Biochemist: The target is an anti-sigma factor antagonist from Candidatus Cloacimonadota.

Target sequence: MDLDFKKDNDIGIIKISGRLVVSNAREFKENINKYIEQSRFLVLDLTDMDYIDSLGLGSLINCYKSITENDGDLYIAGLQSKPKTLFQITKAYLIFSIFDNVEEAIASLKQKIFSAVSQS

Starting minibinder: MESEEELYRRAEAFAERVIEAIKSGKLGSLSEEEKDEGRALQHEVLRKINRPFAKEFAYFFLSLLQ

Backbone model:
């Protein structure tokens, strides 16, 4: 598993490459905690994630819980067909906002942030 | 006796409750009794249901209740 992090203004973009599974879920958590400190609005770019198991998905849920408990949000982009099966059977697609690509996820999250700042 | 289909439907109904609790930020609102019931239910799925992806389903929800 490889993780890459970059910021686009207030949005942190985390790219997950390879496999997210029980054997590396702890490493994922440790890195994500650092990224959450830098941005509470995240896009997970899963374009190059080719596999996820139940414990790996549990780690994504925990990340989502941490972010939303701090009034942030987390969007998913580029979910591939094989990992998508697990999201469907676990109903995790009901939890996450899932976009076809990173650009759409960023645009939607920017609009959410702008609307929140513009209101009170 | 409960059929496999009825067992799986009960497991799915519990899963939907867990998902709603996560979405509302209230997973801690599940009592220990409810978590015990959920864990027992998912272990029954692992033991009795022989359909595609039932293991992945059960393991995921067990991981959320641990």

Structural biologist: Every structure and outcome here is a computed prediction, with no experimental check.

Biochemist: The first design is I19A/E56A. Binder I19 lies against target K91 and I95, while E56 touches target L86 and hydrogen-bonds through its backbone to target S54. Suppose I claim this beats the starting design, our first parent. Do you agree?

Structural biologist: I disagree; it's predicted to bind worse. It has no reliable placement on the target. Trimming both side chains probably sacrifices packing, but I can't separate their effects.

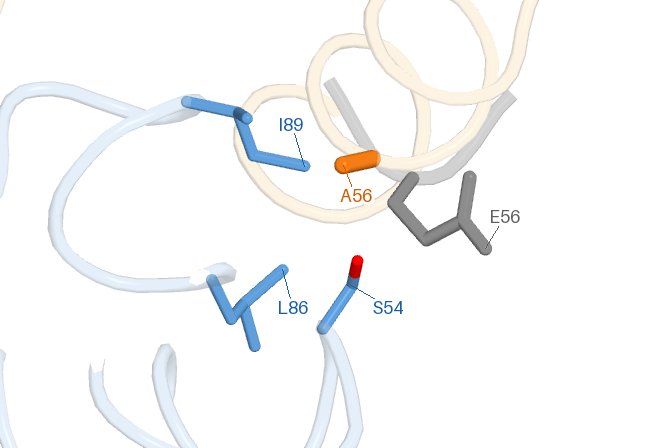
E56A, overlaid on the parent's pose near target S54, L86 and I89, with the old side chain gray, the new one orange and target residues blue. Throughout, dashed lines are the polar contacts of just the one model drawn; only those that persist from model to model count as bonds in the text.

Biochemist: In E16S/K23R/F61L, the original residues touch target K91, I95 and T90, respectively. Which binds more tightly, this design or the parent?

Structural biologist: The parent, by prediction. The new design's position is uncertain. Losing an acid beside target K91 or a ring beside target T90 could matter, though neither edit is isolated.

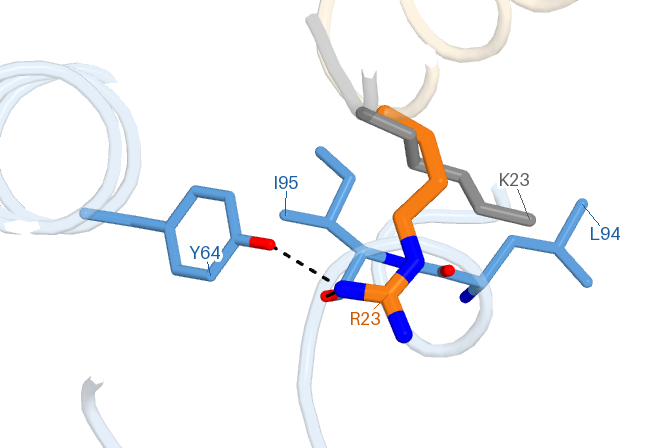
Binder edit K23R beside target Y64, L94 and I95.

Biochemist: Binder F53 rests on target T85 and I89, and binder S63 grazes target S54, L55 and G58. How does affinity change with F53E/S63F?

Structural biologist: Predicted affinity rises, making this the parent. E53 keeps the contact with target I89, F63 settles against target L55 and G58, and binder E56 gains a hydrogen bond to target S54. Glycine leaves room for a ring, so F63 may supply useful nonpolar packing, but E53 could contribute too.

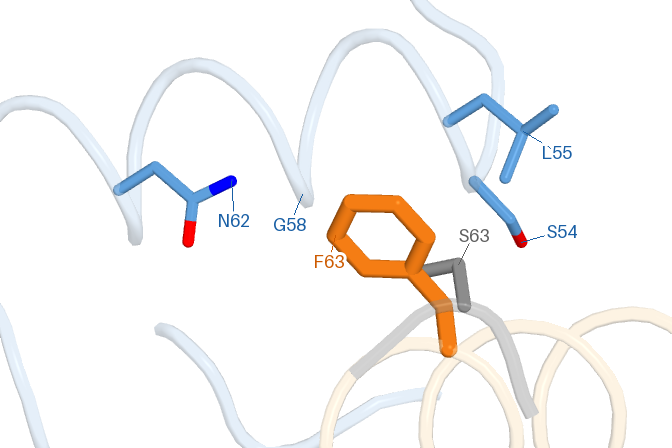
Binder edit S63F with target S54, L55, G58 and N62.

Biochemist: Binder I22 contacts target I61, Y64, K65 and I95; binder F60 covers target L57, G58, I61 and T90. Is binding better with I22K/F60I?

Structural biologist: No, it's predicted to be far worse, and no dependable complex emerges. A charge enters one largely hydrophobic patch while a broad ring leaves another. Either could be costly.

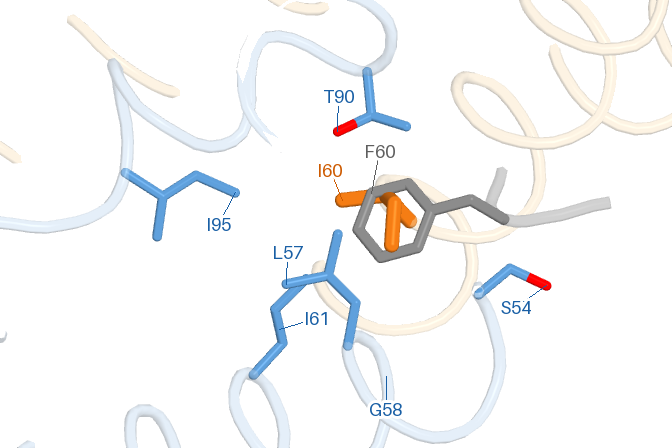
Binder edit F60I among target S54, L57, G58, I61, T90 and I95.

Biochemist: Binder I19 now sits against target K91, L94 and I95. Does I19N strengthen the binder's hold?

Structural biologist: Yes, modelled binding strengthens, and the edit is kept. N19 hydrogen-bonds to the backbone of target T90 and K91 while still touching L94 and I95. Its amide probably satisfies backbone groups that isoleucine cannot. Elsewhere, binder E16, K23 and F60 gain contacts with target L94, Y64 and S54, respectively, while binder E56 loses its bonds to target S54 and binder F63 leaves target G58.

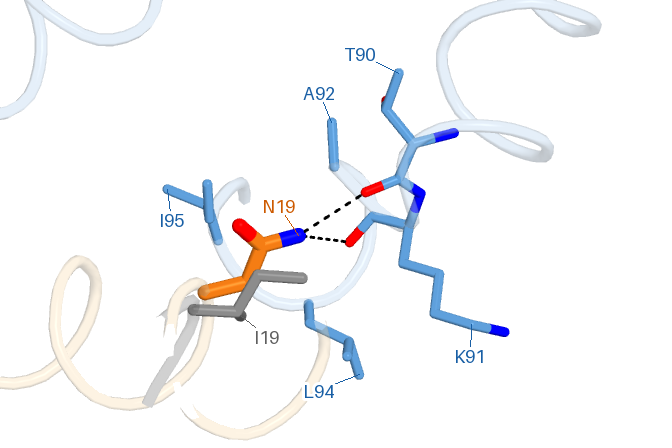
Binder edit I19N with target T90, K91, L94 and I95.

Biochemist: That leaves binder E56 leaning on target L86. Can you tell me how binding shifts, if at all, with E56A alone?

Structural biologist: It shifts sharply downward in the prediction. A56 makes a backbone hydrogen bond to target S54 but doesn't reach L86. Binder E12 also loses its salt bridge to target K91, and binder N19 and K23 lose contacts with target L94 and Y64. The cost may therefore be spread across the interface.

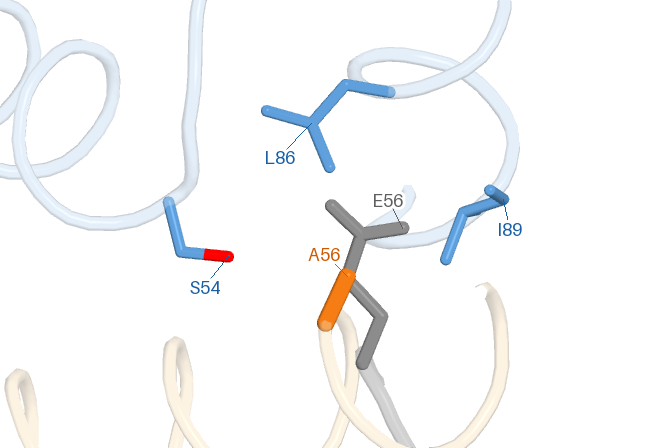
Binder edit E56A beside target S54, L86 and I89.

Biochemist: Binder K23 touches target I95 and hydrogen-bonds to that residue's backbone, while its own backbone bonds to target Y64. Say I claim K23R improves on the parent. Agree or disagree?

Structural biologist: Disagree; predicted binding is about equal, so K23 stays. Arginine trades the bond to target I95 for one to S97, and binder N19 slips off target L94. One long, positive side chain seems to serve about as well as the other.

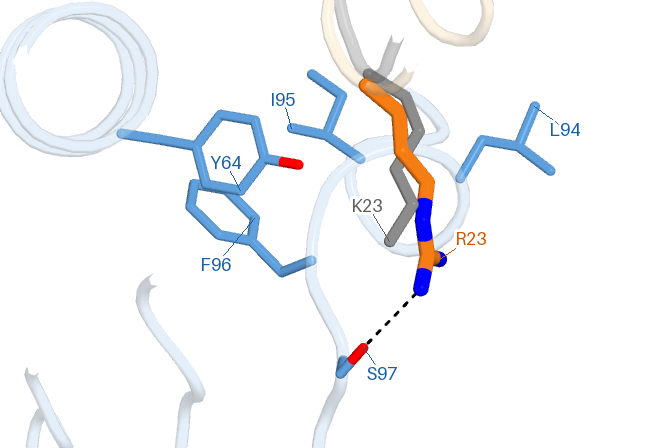
Binder edit K23R near target Y64, I95 and S97.

Biochemist: K23R/F61Y pairs that edit with a change to binder F61, which rests on target T90. Which binds more tightly, design or parent?

Structural biologist: The parent, by a wide predicted margin. R23 behaves as before, and Y61 stays against target T90, adding a hydrogen bond to its backbone. Since K23R alone is neutral, F61Y is implicated. The contacts don't explain the loss; perhaps stripping water from the hydroxyl costs more than the bond repays.

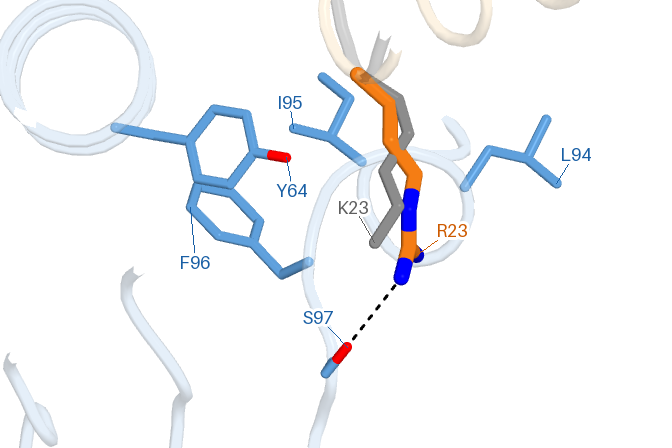
Binder edit K23R with target Y64, L94, I95, F96 and S97.

Biochemist: Binder A21 has no stable target contact, E56 touches target L86, and binder F57 touches target I89. What happens to affinity with A21L/E56A/F57L?

Structural biologist: Predicted affinity rises, and all three edits carry forward. L21 makes no lasting contact, A56 bonds through its backbone to target S54, and binder L57 still meets target I89. Binder F60 and F63 regain target G58, though binder K23 loses its bond to target Y64. E56A alone does badly, so one or both leucines apparently compensate, possibly by adjusting how the helices sit.

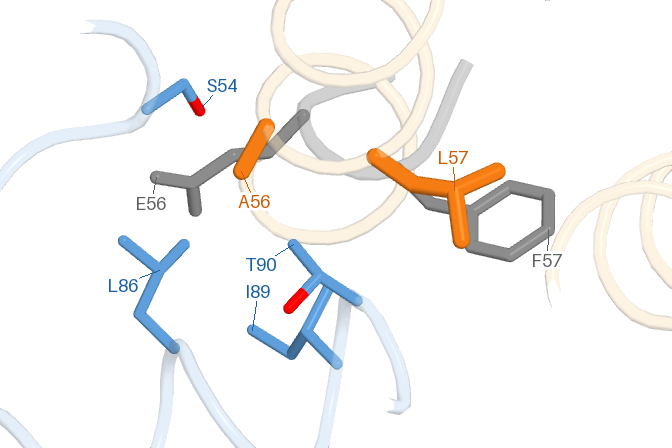
Binder edits E56A/F57L beside target S54, L86, I89 and T90.

Biochemist: Binder I22 nestles among target I61, Y64, K65 and I95. Does the design bind better with I22G?

Structural biologist: No, far worse by prediction, with no trustworthy binding arrangement. Glycine removes the whole hydrophobic side chain and tends to loosen helices. Both effects plausibly undermine an anchor on the first helix.

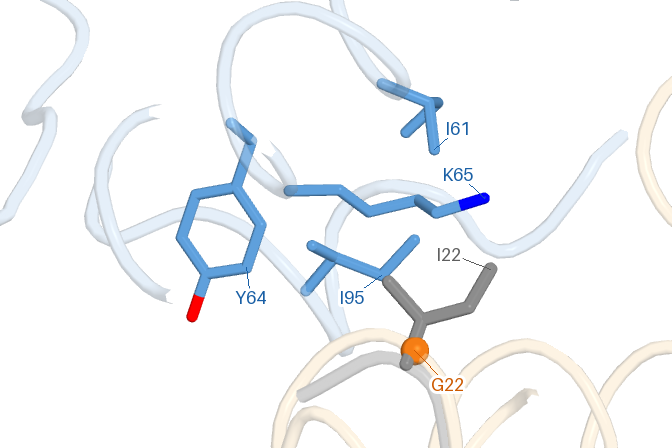
Binder edit I22G, overlaid on the parent's pose, with target I61, Y64, K65 and I95.

Biochemist: Binder K23 still touches and hydrogen-bonds to target I95, while binder F61 only brushes target T90. Does K23H/F61P strengthen the hold?

Structural biologist: No, computed binding gets much weaker, and the binder can't be placed with confidence. Proline lacks the backbone NH a helix needs, so it may disrupt the third helix. Histidine could add to the damage.

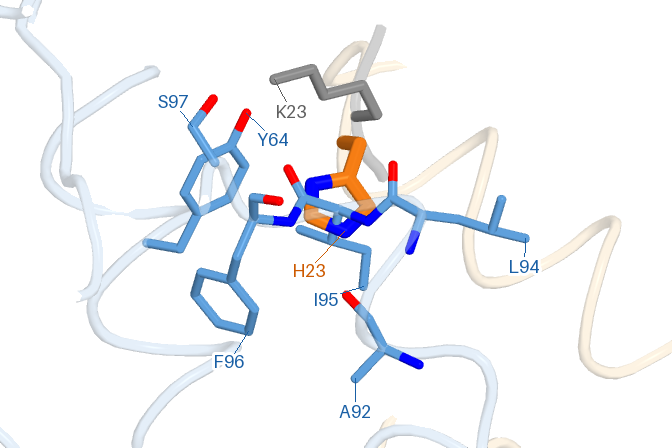
Binder edit K23H, overlaid on the parent's pose, near target Y64, I95 and S97.

Biochemist: Binder Q42, on the second helix, has no persistent target contact, and Y59 just skims target S54. Could you say whether binding shifts with Q42F/Y59D?

Structural biologist: It shifts upward in the prediction, and this becomes the parent. F42 makes no stable contact either, and D59 only grazes target S54 and L55. The contacts don't account for the gain.

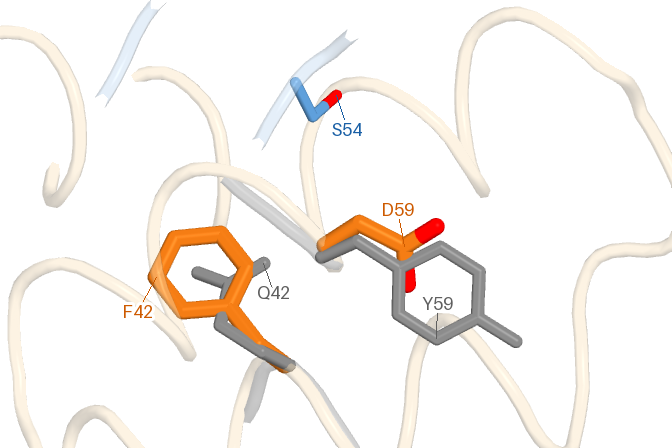
Binder edits Q42F/Y59D with target S54.

Biochemist: Next is K23N/E53R, where binder K23 meets target I95 and binder E53 meets target I89. Would you agree with a claim that it beats the parent?

Structural biologist: I'd disagree; it's expected to bind worse. N23 preserves the interactions with target I95 and adds a hydrogen bond to Y64, while R53 still touches target I89. With no contact lost, the cause is unclear, though the charge reversal is a candidate.

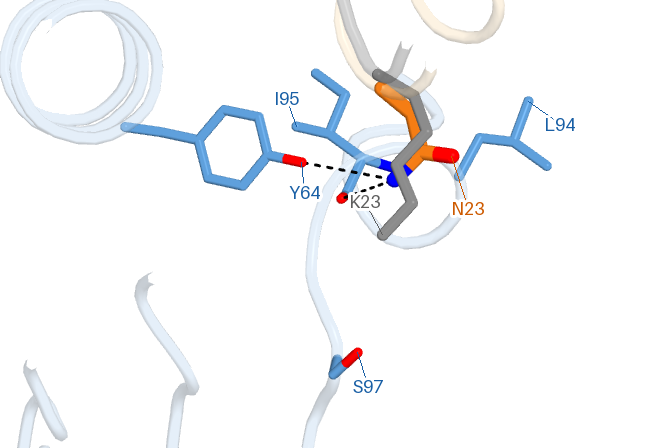
Binder edit K23N beside target Y64, L94, I95 and S97.

Biochemist: K23Q/L27I changes that same lysine and a binder loop residue that lightly touches target K65. Does the design or the parent bind more tightly?

Structural biologist: Neither; the predictions look equivalent, so the parent stays. Q23 lies against target I95 and bonds through its backbone to target Y64. I27 remains marginal, and binder I22 picks up target K65. These gains may just offset the lost bond to target I95.

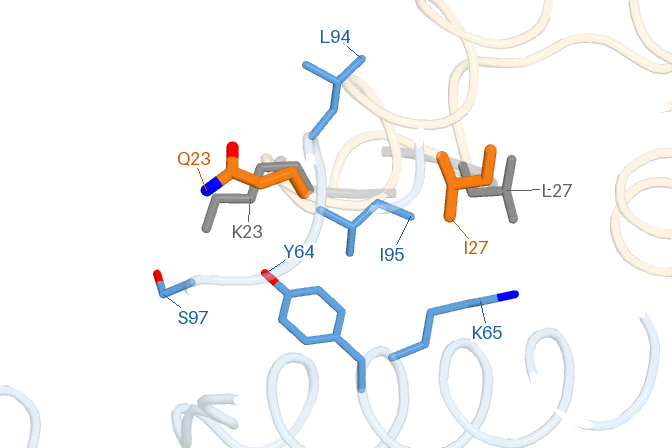
Binder edits K23Q/L27I near target Y64, K65 and I95.

Biochemist: Binder E16 touches target K91 and L94, forming a salt bridge with K91. Binder K23 and F61 meet target I95 and T90. Describe the affinity change with E16Y/K23I/F61H.

Structural biologist: Predicted affinity falls steeply. Y16, I23 and H61 still touch target L94, I95 and T90, respectively, but the salt bridge and the hydrogen bond to I95 are gone. Binder L57 gains target T90, while binder N19 and F60 lose target L94 and S54. The missing polar interactions may matter, as may the more polar ring at 61.

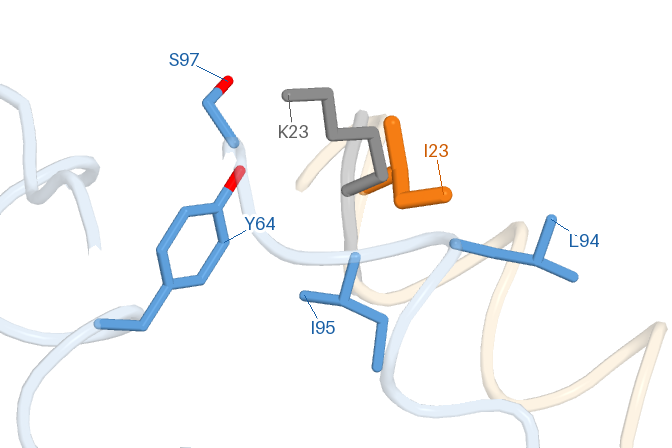
Binder edit K23I with target Y64, L94, I95 and S97.

Biochemist: Binder E12 also forms a salt bridge with target K91, and binder L57 rests on target I89. Is binding better with E12A/L57A?

Structural biologist: No, it's predicted to be much worse. A12 loses steady contact, A57 scarcely reaches target I89 and T90, and binder E16 and N19 come away from target L94. Lost charge pairing, lost packing or both could be responsible.

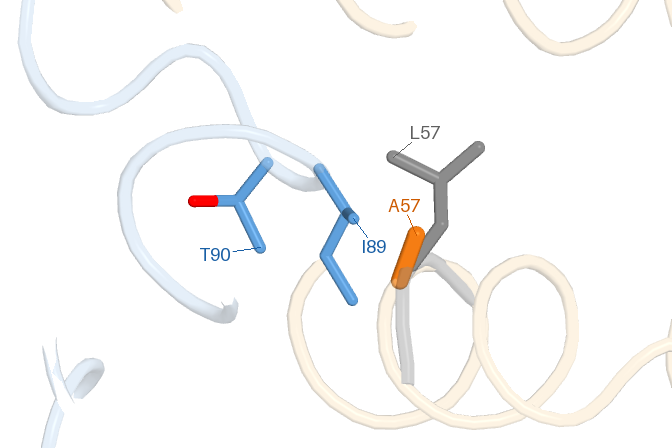
Binder edit L57A beside target I89 and T90.

Biochemist: Which design is best overall?

Structural biologist: The one carrying I19N/A21L/Q42F/F53E/E56A/F57L/Y59D/S63F. It's predicted to bind far better than the start, with a confidently modelled interface.

Final sequence: MESEEELYRRAEAFAERVNELIKSGKLGSLSEEEKDEGRALFHEVLRKINRPEAKALADFFLFLLQ

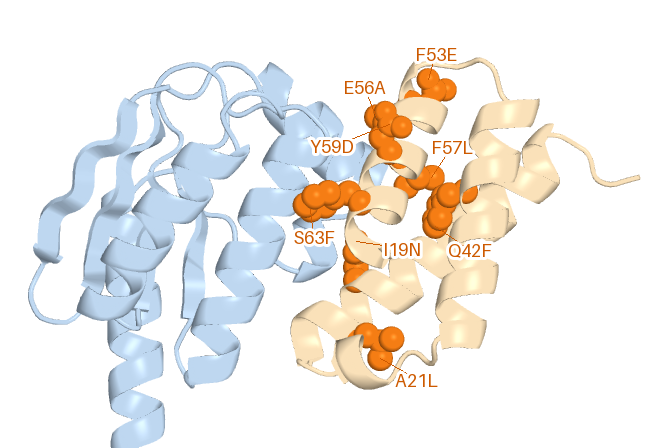
The final complex, with the target pale blue, the binder pale orange and side chains that differ from the start as orange spheres.

Biochemist: So what does this target want from a binder?

Structural biologist: The predictions favor a hydrophobic center built from the first and third helices. Binder I22 meets target I61, Y64 and I95; binder F60 spans target S54, L57, G58, I61 and T90; and binder L64 joins them at target I61. Around these, the best design places leucine at 57 against target I89, phenylalanine at 61 against target T90, and phenylalanine at 63 over target L55 and G58.

Beside that center, they favor well-placed polar groups: asparagine at binder 19 for the backbone of target T90 and K91, and glutamates at binder 12 and 16 for that lysine's charge. Binder 23 accepts a long polar side chain, whether lysine, arginine or glutamine, against target I95. Many of these preferences rest on combined edits, and alanine at binder 56 succeeds only alongside A21L/F57L.

The predictions argue against glycine at binder 22 and tyrosine at 61. More tentatively, they disfavor charge at 22, shrinking 57 or 60, proline in the third helix, and removing the acids that face target K91.